Designing a minibinder against a CarD-like protein from Desulfobacterales

The starting design was a helical minibinder of 85 residues that lay across the helices and neighboring loops of its target, a CarD-like/TRCF RNAP-interacting domain-containing protein from Desulfobacterales. Every structure and outcome here reflects a computer model's reading of the interface, and none was measured at the bench.

Target sequence: MCEVVEIVSAGKSYVRIIKVKNMNEQTITVTLPNSVCDRIRTTAQATSLTSEEVIKQSVMPAFESDIPQNHRLNLAKLPLLNDIQLWKAANSVMKDTRQSRLEELAELQKNRSLTKNEQSELSSLMNEAQQTMLCKAEARRILAQRGHVIFKAVEH

Starting design: MLELFEKATSPEQRKTQTSILLRQLEVLATRGDPDTLDAFKEFRSSGSGGAKPWAVELLEDFMRDIFTTRTEREFLRFILERFRR

This is the structural model for those sequences.
């Protein structure tokens, strides 16, 4: 059985996540500013999710055990960014020199085995590329939760 | 560039990172076009039998707005190729 989250407002908004009857879940109660609660409610309405689901989706990437720890820490920083910084993250790409080196190593690998150092470098560049993609997706997801249009930025 | 993804990471890491990326994008799609969300649902339900062409095409278009570099697009081709049967 799931218990309903209740929000109480009096100058500050409160969000309570009530313990679900499941041995794998625990409840933490936090107090959030009104502006944050308003965004949570707006996002929930726009996505047909409950406020609880919106909150869970906002925090889970920072603590997801399936993501390597270095990626989790980078994703955990994104909710703390303002909108300008989030848009920079949402549009960020690997530096051209790093992308070119990745492509160079991939080409070398077609013709010969990479050295131990080259393989380590390739793994590092690939992790960086994957981290960039994860961060772009998460940044756009957070911007969408904050009410921004993220799919088509047609300006007229 | 598919060879790069396969050789640079373990099979377990590839599955994990692909799953996480797809989940992030599916959640993002809940904020957008309902047809894109339906495409993700088709993707999840298709398993090893491959997703229908309309779903693959919609997901390609959705991801193309977000991922613009050659490296990113090669990685997306790797992800989508597993579902184009």
């Amino acid at each position: 059985m799931c218990e309903v989250v209740e929000i109480v407002s009096a100058g500050k908004s409160y969000v309570r996540i009530i313990k679900v009857k499941n041995m794998n879940e625990q409840t933490i109660t936090v107090t959030l500013p009104n502006s944050v609660c308003d965004r949570i409610r707006t996002t929930a309405q726009a996505t047909s999710l409950t406020s609880e689901e919106v909150i869970k989706q906002s925090v889970m990437p920072a603590f997801e055990s399936d993501i390597p720890q270095n990626h989790r820490l980078n994703l955990a920083k994104l909710p703390l960014l303002n909108d300008i910084q989030l848009w920079k993250a949402a549009n960020s790409v690997m530096k051209d020199t790093r992308q070119s080196r990745l492509e160079e190593l991939a080409e070398l690998q077609k013709n010969r085995s990479l050295t131990k150092n080259e393989q380590s470098e390739l793994s590092s560049l690939m992790n960086e590329a994957q981290q960039t993609m994860l961060c772009k997706a998460e940044a756009r997801r957070i911007l969408a939760q904050r009410g921004h249009v993220i799919f088509k930025a047609v300006e007229h | 560039m598919l060879e790069l993804f396969e050789k640079a990471t373990s099979p377990e890491q590839r599955k994990t990172q692909t799953s996480i990326l797809l989940r992030q994008l599916e959640v993002l799609a809940t904020r957008g076009d309902p047809d894109t969300l339906d495409a993700f649902k088709e993707f999840r339900s298709s398993g090893s039998g491959g997703a229908k062409p309309w779903a693959v095409e919609l997901l390609e278009d959705f991801m193309r707005d977000i991922f613009t570099t050659r490296t990113e697009r090669e990685f997306l081709r790797f992800i989508l190729e597993r579902f184009r049967r």

The binder's first helix rested on target Ala106, Leu122 and Met126, and its second ran from target Asp66 past Leu134 to Phe151. Its fourth and fifth helices and the loop between them covered target Met133, Lys136 and Arg140. Each design made one replacement in the reference, meaning the best binder up to that point.

The first design changed Glu72 to Arg in the fifth helix, where the glutamate lay against target Met133 and formed a salt bridge with target Lys136. Predicted affinity decreased sharply, and no reliable binding pose emerged. Reversing the charge probably turned attraction to the lysine into repulsion.

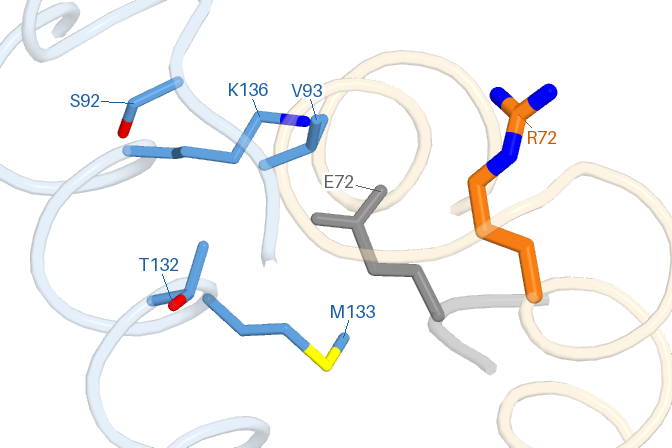
Glu72 to Arg, laid onto the earlier pose near target Met133 and Lys136, with the old side chain gray, the new one orange and target residues blue. The close-ups each come from a single predicted structure, whose polar contacts are dashed; the discussion ignores those that don't recur across predictions.

In the second helix, Arg31 to Gln replaced a side chain that leaned on target Thr47. This was expected to help, and the design became the reference. Gln31 hydrogen-bonded to the backbone of target His148, Ile150 and Phe151 and packed against Ile150, while binder Gln24 gained hydrogen bonds to target Arg140 and the Ala137 backbone. An amide can both donate and accept hydrogen bonds, which likely suited the loop's exposed backbone.

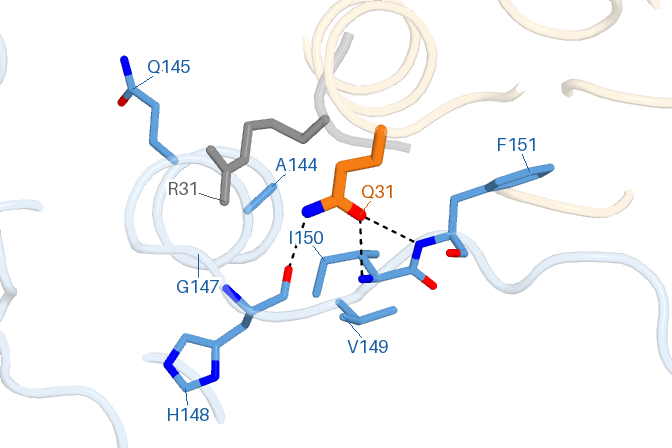
Arg31 to Gln beside target His148, Val149, Ile150 and Phe151.

Arg82, late in the fifth helix, had no lasting contact with the target. Changing Arg82 to Val was predicted to be very harmful. Valine made no contact either, but hydrogen bonds from binder Gln17 to target Gln130 and from binder Thr71 to target Glu103 disappeared. The cause was unclear, though valine's low helix propensity may have contributed.

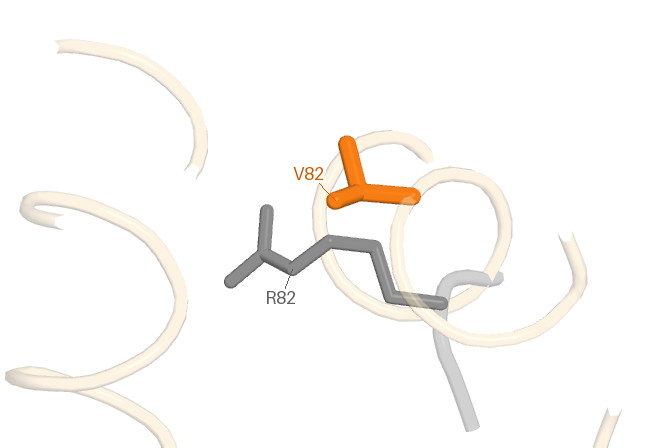
Arg82 to Val, with no target residue near enough to draw.

Thr16 to Ala shortened a second-helix residue that, in the reference, touched target Leu134. The design scored below the reference. The binder shifted, leaving Ala16 against target Glu64 and Asp66 and separating binder Ile20 from target Met133. Alanine was perhaps too small to hold the helix in place at Leu134.

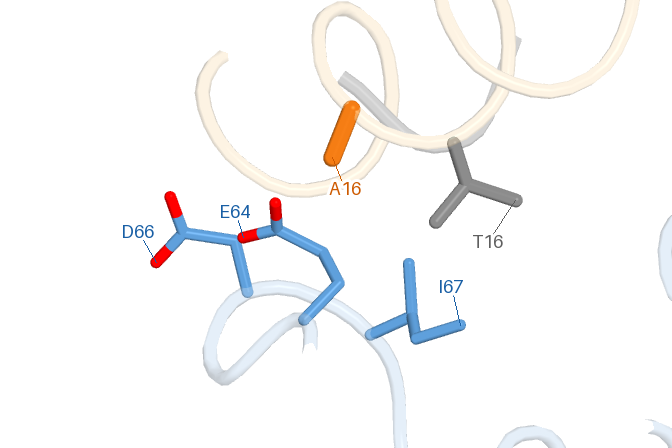
Thr16 to Ala near target Glu64, Asp66 and Ile67, with the old binder laid onto the new pose.

Next came Ala8 to Asp, where the first helix rested on target Met126. Predicted affinity decreased. Asp8 still touched the methionine, but the pose moved and binder Gln17 lost its hydrogen bond to target Gln130. A carboxylate was probably a poor fit for this nonpolar patch.

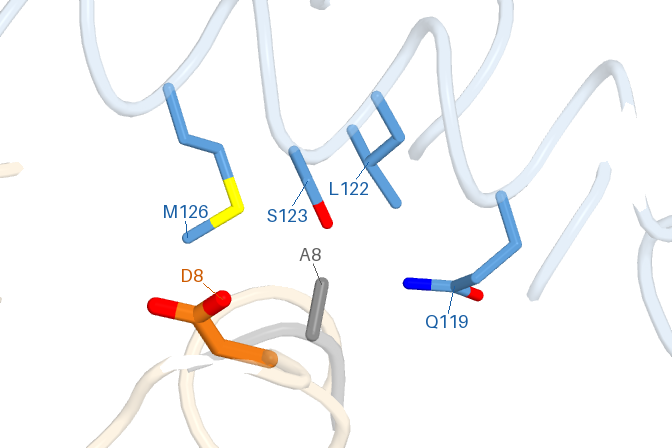
Ala8 to Asp near target Leu122 and Met126.

Glu72 to Asp kept the negative charge facing target Lys136 but shortened the side chain that lay on target Met133. It was expected to hurt badly, and the model could not place the binder with confidence. Together with the arginine result, this suggested that the position needed both glutamate's charge and its reach.

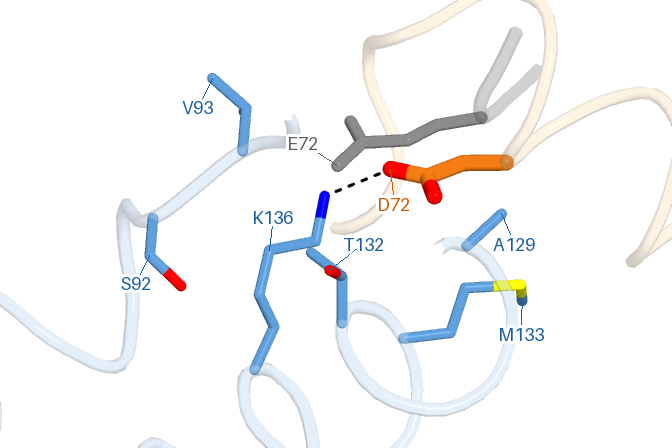
Glu72 to Asp near target Met133 and Lys136.

Arg85 to Asn altered the binder's last residue, which had no steady partner on the target. The replacement was predicted to be harmless but brought no gain, so it was not kept. Asn85 also stayed clear of the target, as might be expected of a loose chain end.

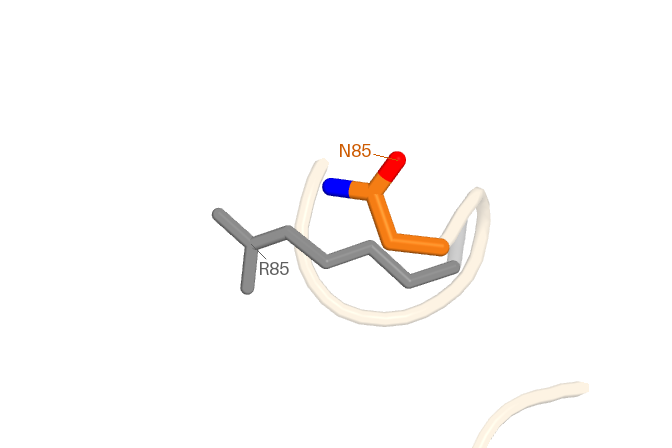
Arg85 to Asn, with no target residue within drawing range.

Val27 to Ala trimmed a second-helix side chain nestled against target Arg141, Ala144 and Ile150. This design scored far below the reference. Alanine retained only the Arg141 contact, and the binder shifted. Valine's methyl branches had apparently filled a space that helped seat the helix.

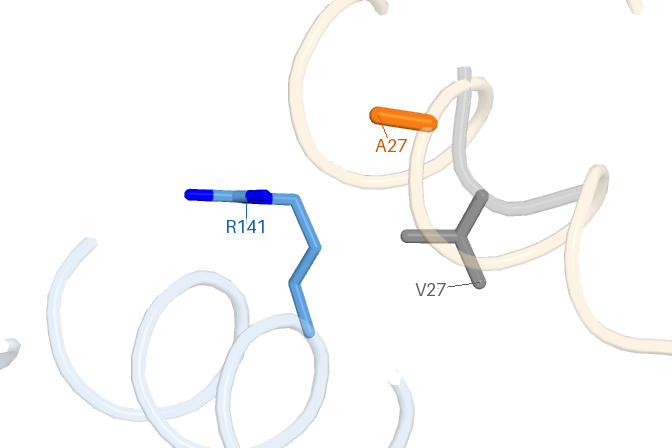
Val27 to Ala beside target Arg141, with the old binder laid onto the new pose.

Leu76 to Phe enlarged a fifth-helix residue that only grazed target Met133. A large decrease in predicted affinity followed. The ring made no better contact, and the pose changed, pulling binder Ile20 off Met133. The added bulk may have disturbed the binder's own packing.

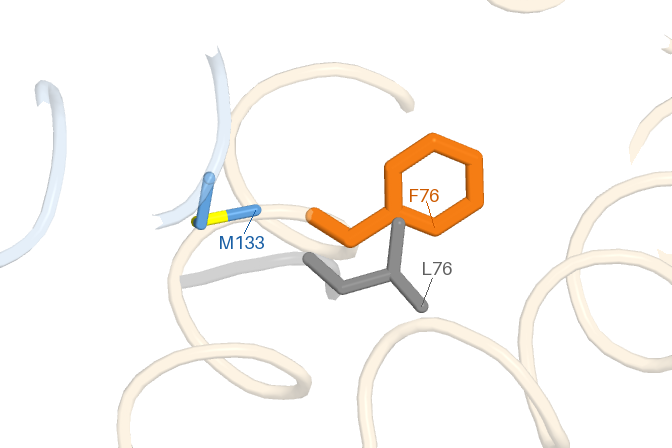
Leu76 to Phe beside target Met133.

Lys15 to Met removed a positive charge from the second helix, where the lysine lay against target Asp66. It was predicted to be strongly harmful. Met15 found no steady partner, the binder moved, and its Gln13 lost contact with target Asn127 and Gln130. Lysine had plausibly complemented the acidic loop, even without a defined salt bridge.

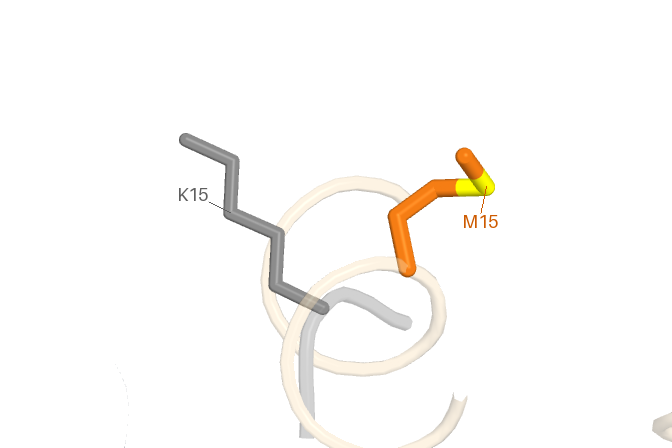
Lys15 to Met, with the old binder laid onto the new pose and no target residue near enough to draw.

Arg23 to Glu reversed a charge in the middle of the second helix. The arginine formed salt bridges with target Glu64 and Glu138 and packed along target Leu134, Ala137 and Arg141, despite sharing that last residue's charge. The replacement was expected to hurt greatly. Glu23 kept no stable contact and the pose shifted, suggesting that the two target glutamates mattered more than any relief from Arg141.

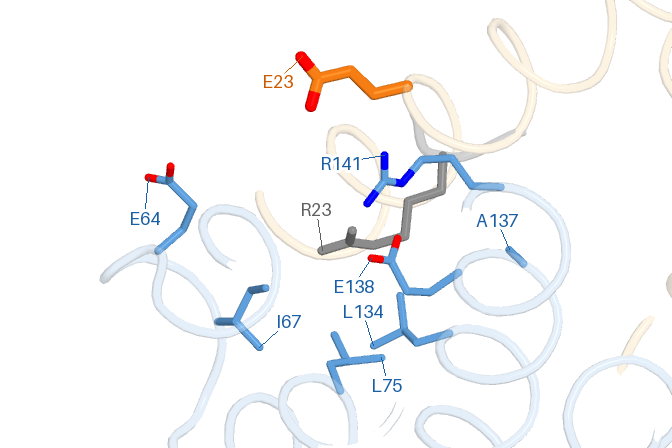
Arg23 to Glu among target Glu64, Leu134, Ala137, Glu138 and Arg141.

Thr16 to Ile revisited the residue resting on target Leu134. Predicted affinity increased, and this design, which still carried Gln31, became the reference. Ile16 kept Leu134 and also reached target Pro68 and His71, while binder Glu12 and Ser19 settled against target Pro68 and Ile67, respectively. A larger, nonpolar side chain seemed to span a gap that threonine filled only partly and alanine less still.

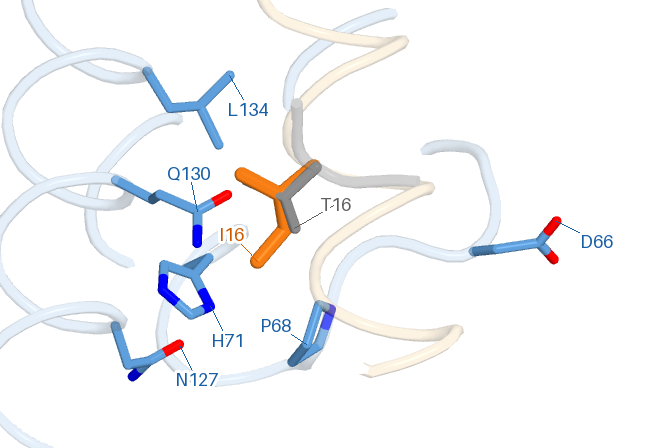
Thr16 to Ile near target Pro68, His71 and Leu134.

Leu76 to Phe was then tried in this reference, where the leucine still only brushed target Met133. The design scored far below it. Phe76 remained at the margin, and binder Gln24 and Phe62 lost their hydrogen bonds to target Arg140. Similar outcomes in two backgrounds pointed to an indirect cost of the ring.

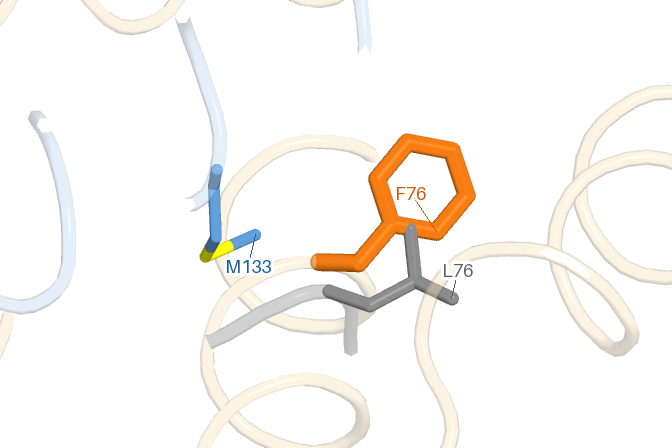
Leu76 to Phe in the Ile16 background, beside target Met133.

Thr71 to Ser removed a methyl group from a fifth-helix residue in faint contact with target Gln99, Leu102 and Glu103. This was predicted to be very harmful. Serine touched the same residues just as lightly, while more distant contacts were lost, including binder Leu4 with target Leu122 and binder Gln24 with target Arg140. The local contacts did not explain so large an effect.

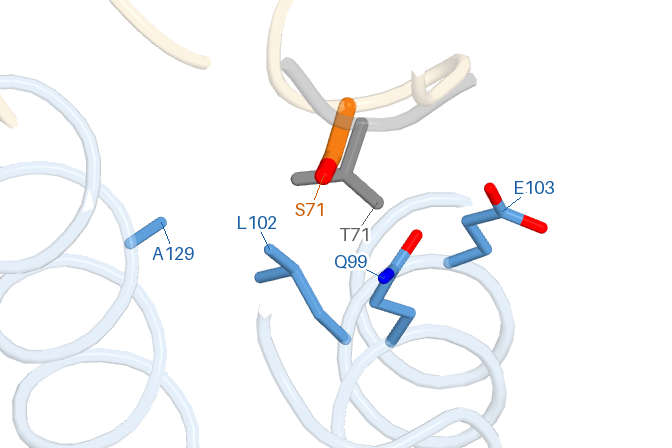
Thr71 to Ser near target Gln99, Leu102 and Glu103.

Leu28 to His put a polar ring where the second helix packed against target Phe151. It was expected to hurt. His28 still touched Phe151, but binder Leu58 no longer did, so histidine may have loosened the hydrophobic cluster around that ring.

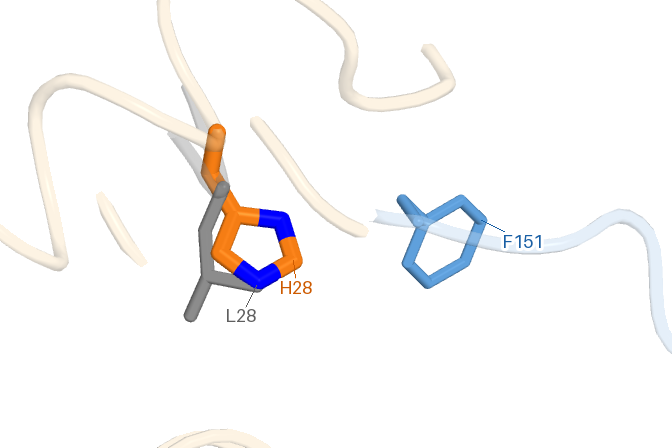
Leu28 to His beside target Phe151.

The best design overall carried Arg31 to Gln and Thr16 to Ile. It scored far above the start, and its interface was modelled with confidence.

Final design: MLELFEKATSPEQRKIQTSILLRQLEVLATQGDPDTLDAFKEFRSSGSGGAKPWAVELLEDFMRDIFTTRTEREFLRFILERFRR

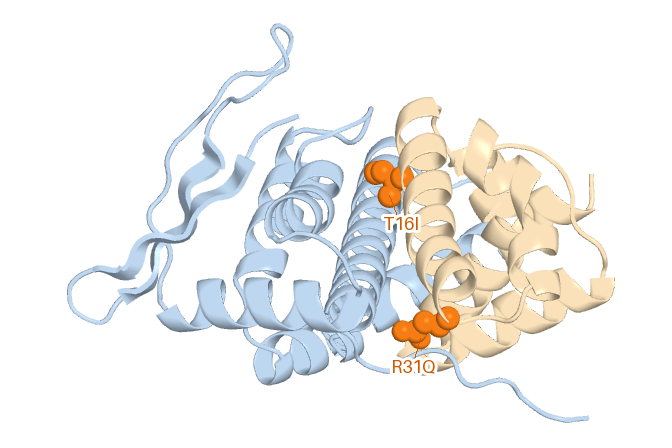
The final complex, with the target pale blue, the binder pale orange and the side chains of binder Ile16 and Gln31 as orange spheres.

Taken together, the predictions favored a binder anchored along its second helix: a sizable hydrophobic residue at position 16 against target Pro68, His71 and Leu134, valine and leucine at 27 and 28 against target Ile150 and Phe151, and an amide at 31 for that loop's backbone. They favored complementary charges too, with Lys15 by target Asp66, Arg23 by target Glu138 and a full-length Glu72 reaching target Lys136. Binder Gln24, Phe62, Ile66, Phe67 and Phe75 also carried the modelled interface around target Met133, Lys136 and Arg140, though they were never varied. The predictions disfavored shrinking positions 16, 27 or 72, reversing the paired charges, and placing charged or polar groups at 8 or 28. They also favored keeping binder Thr71, Leu76 and Arg82, whose replacements were costly despite little or no direct contact with the target.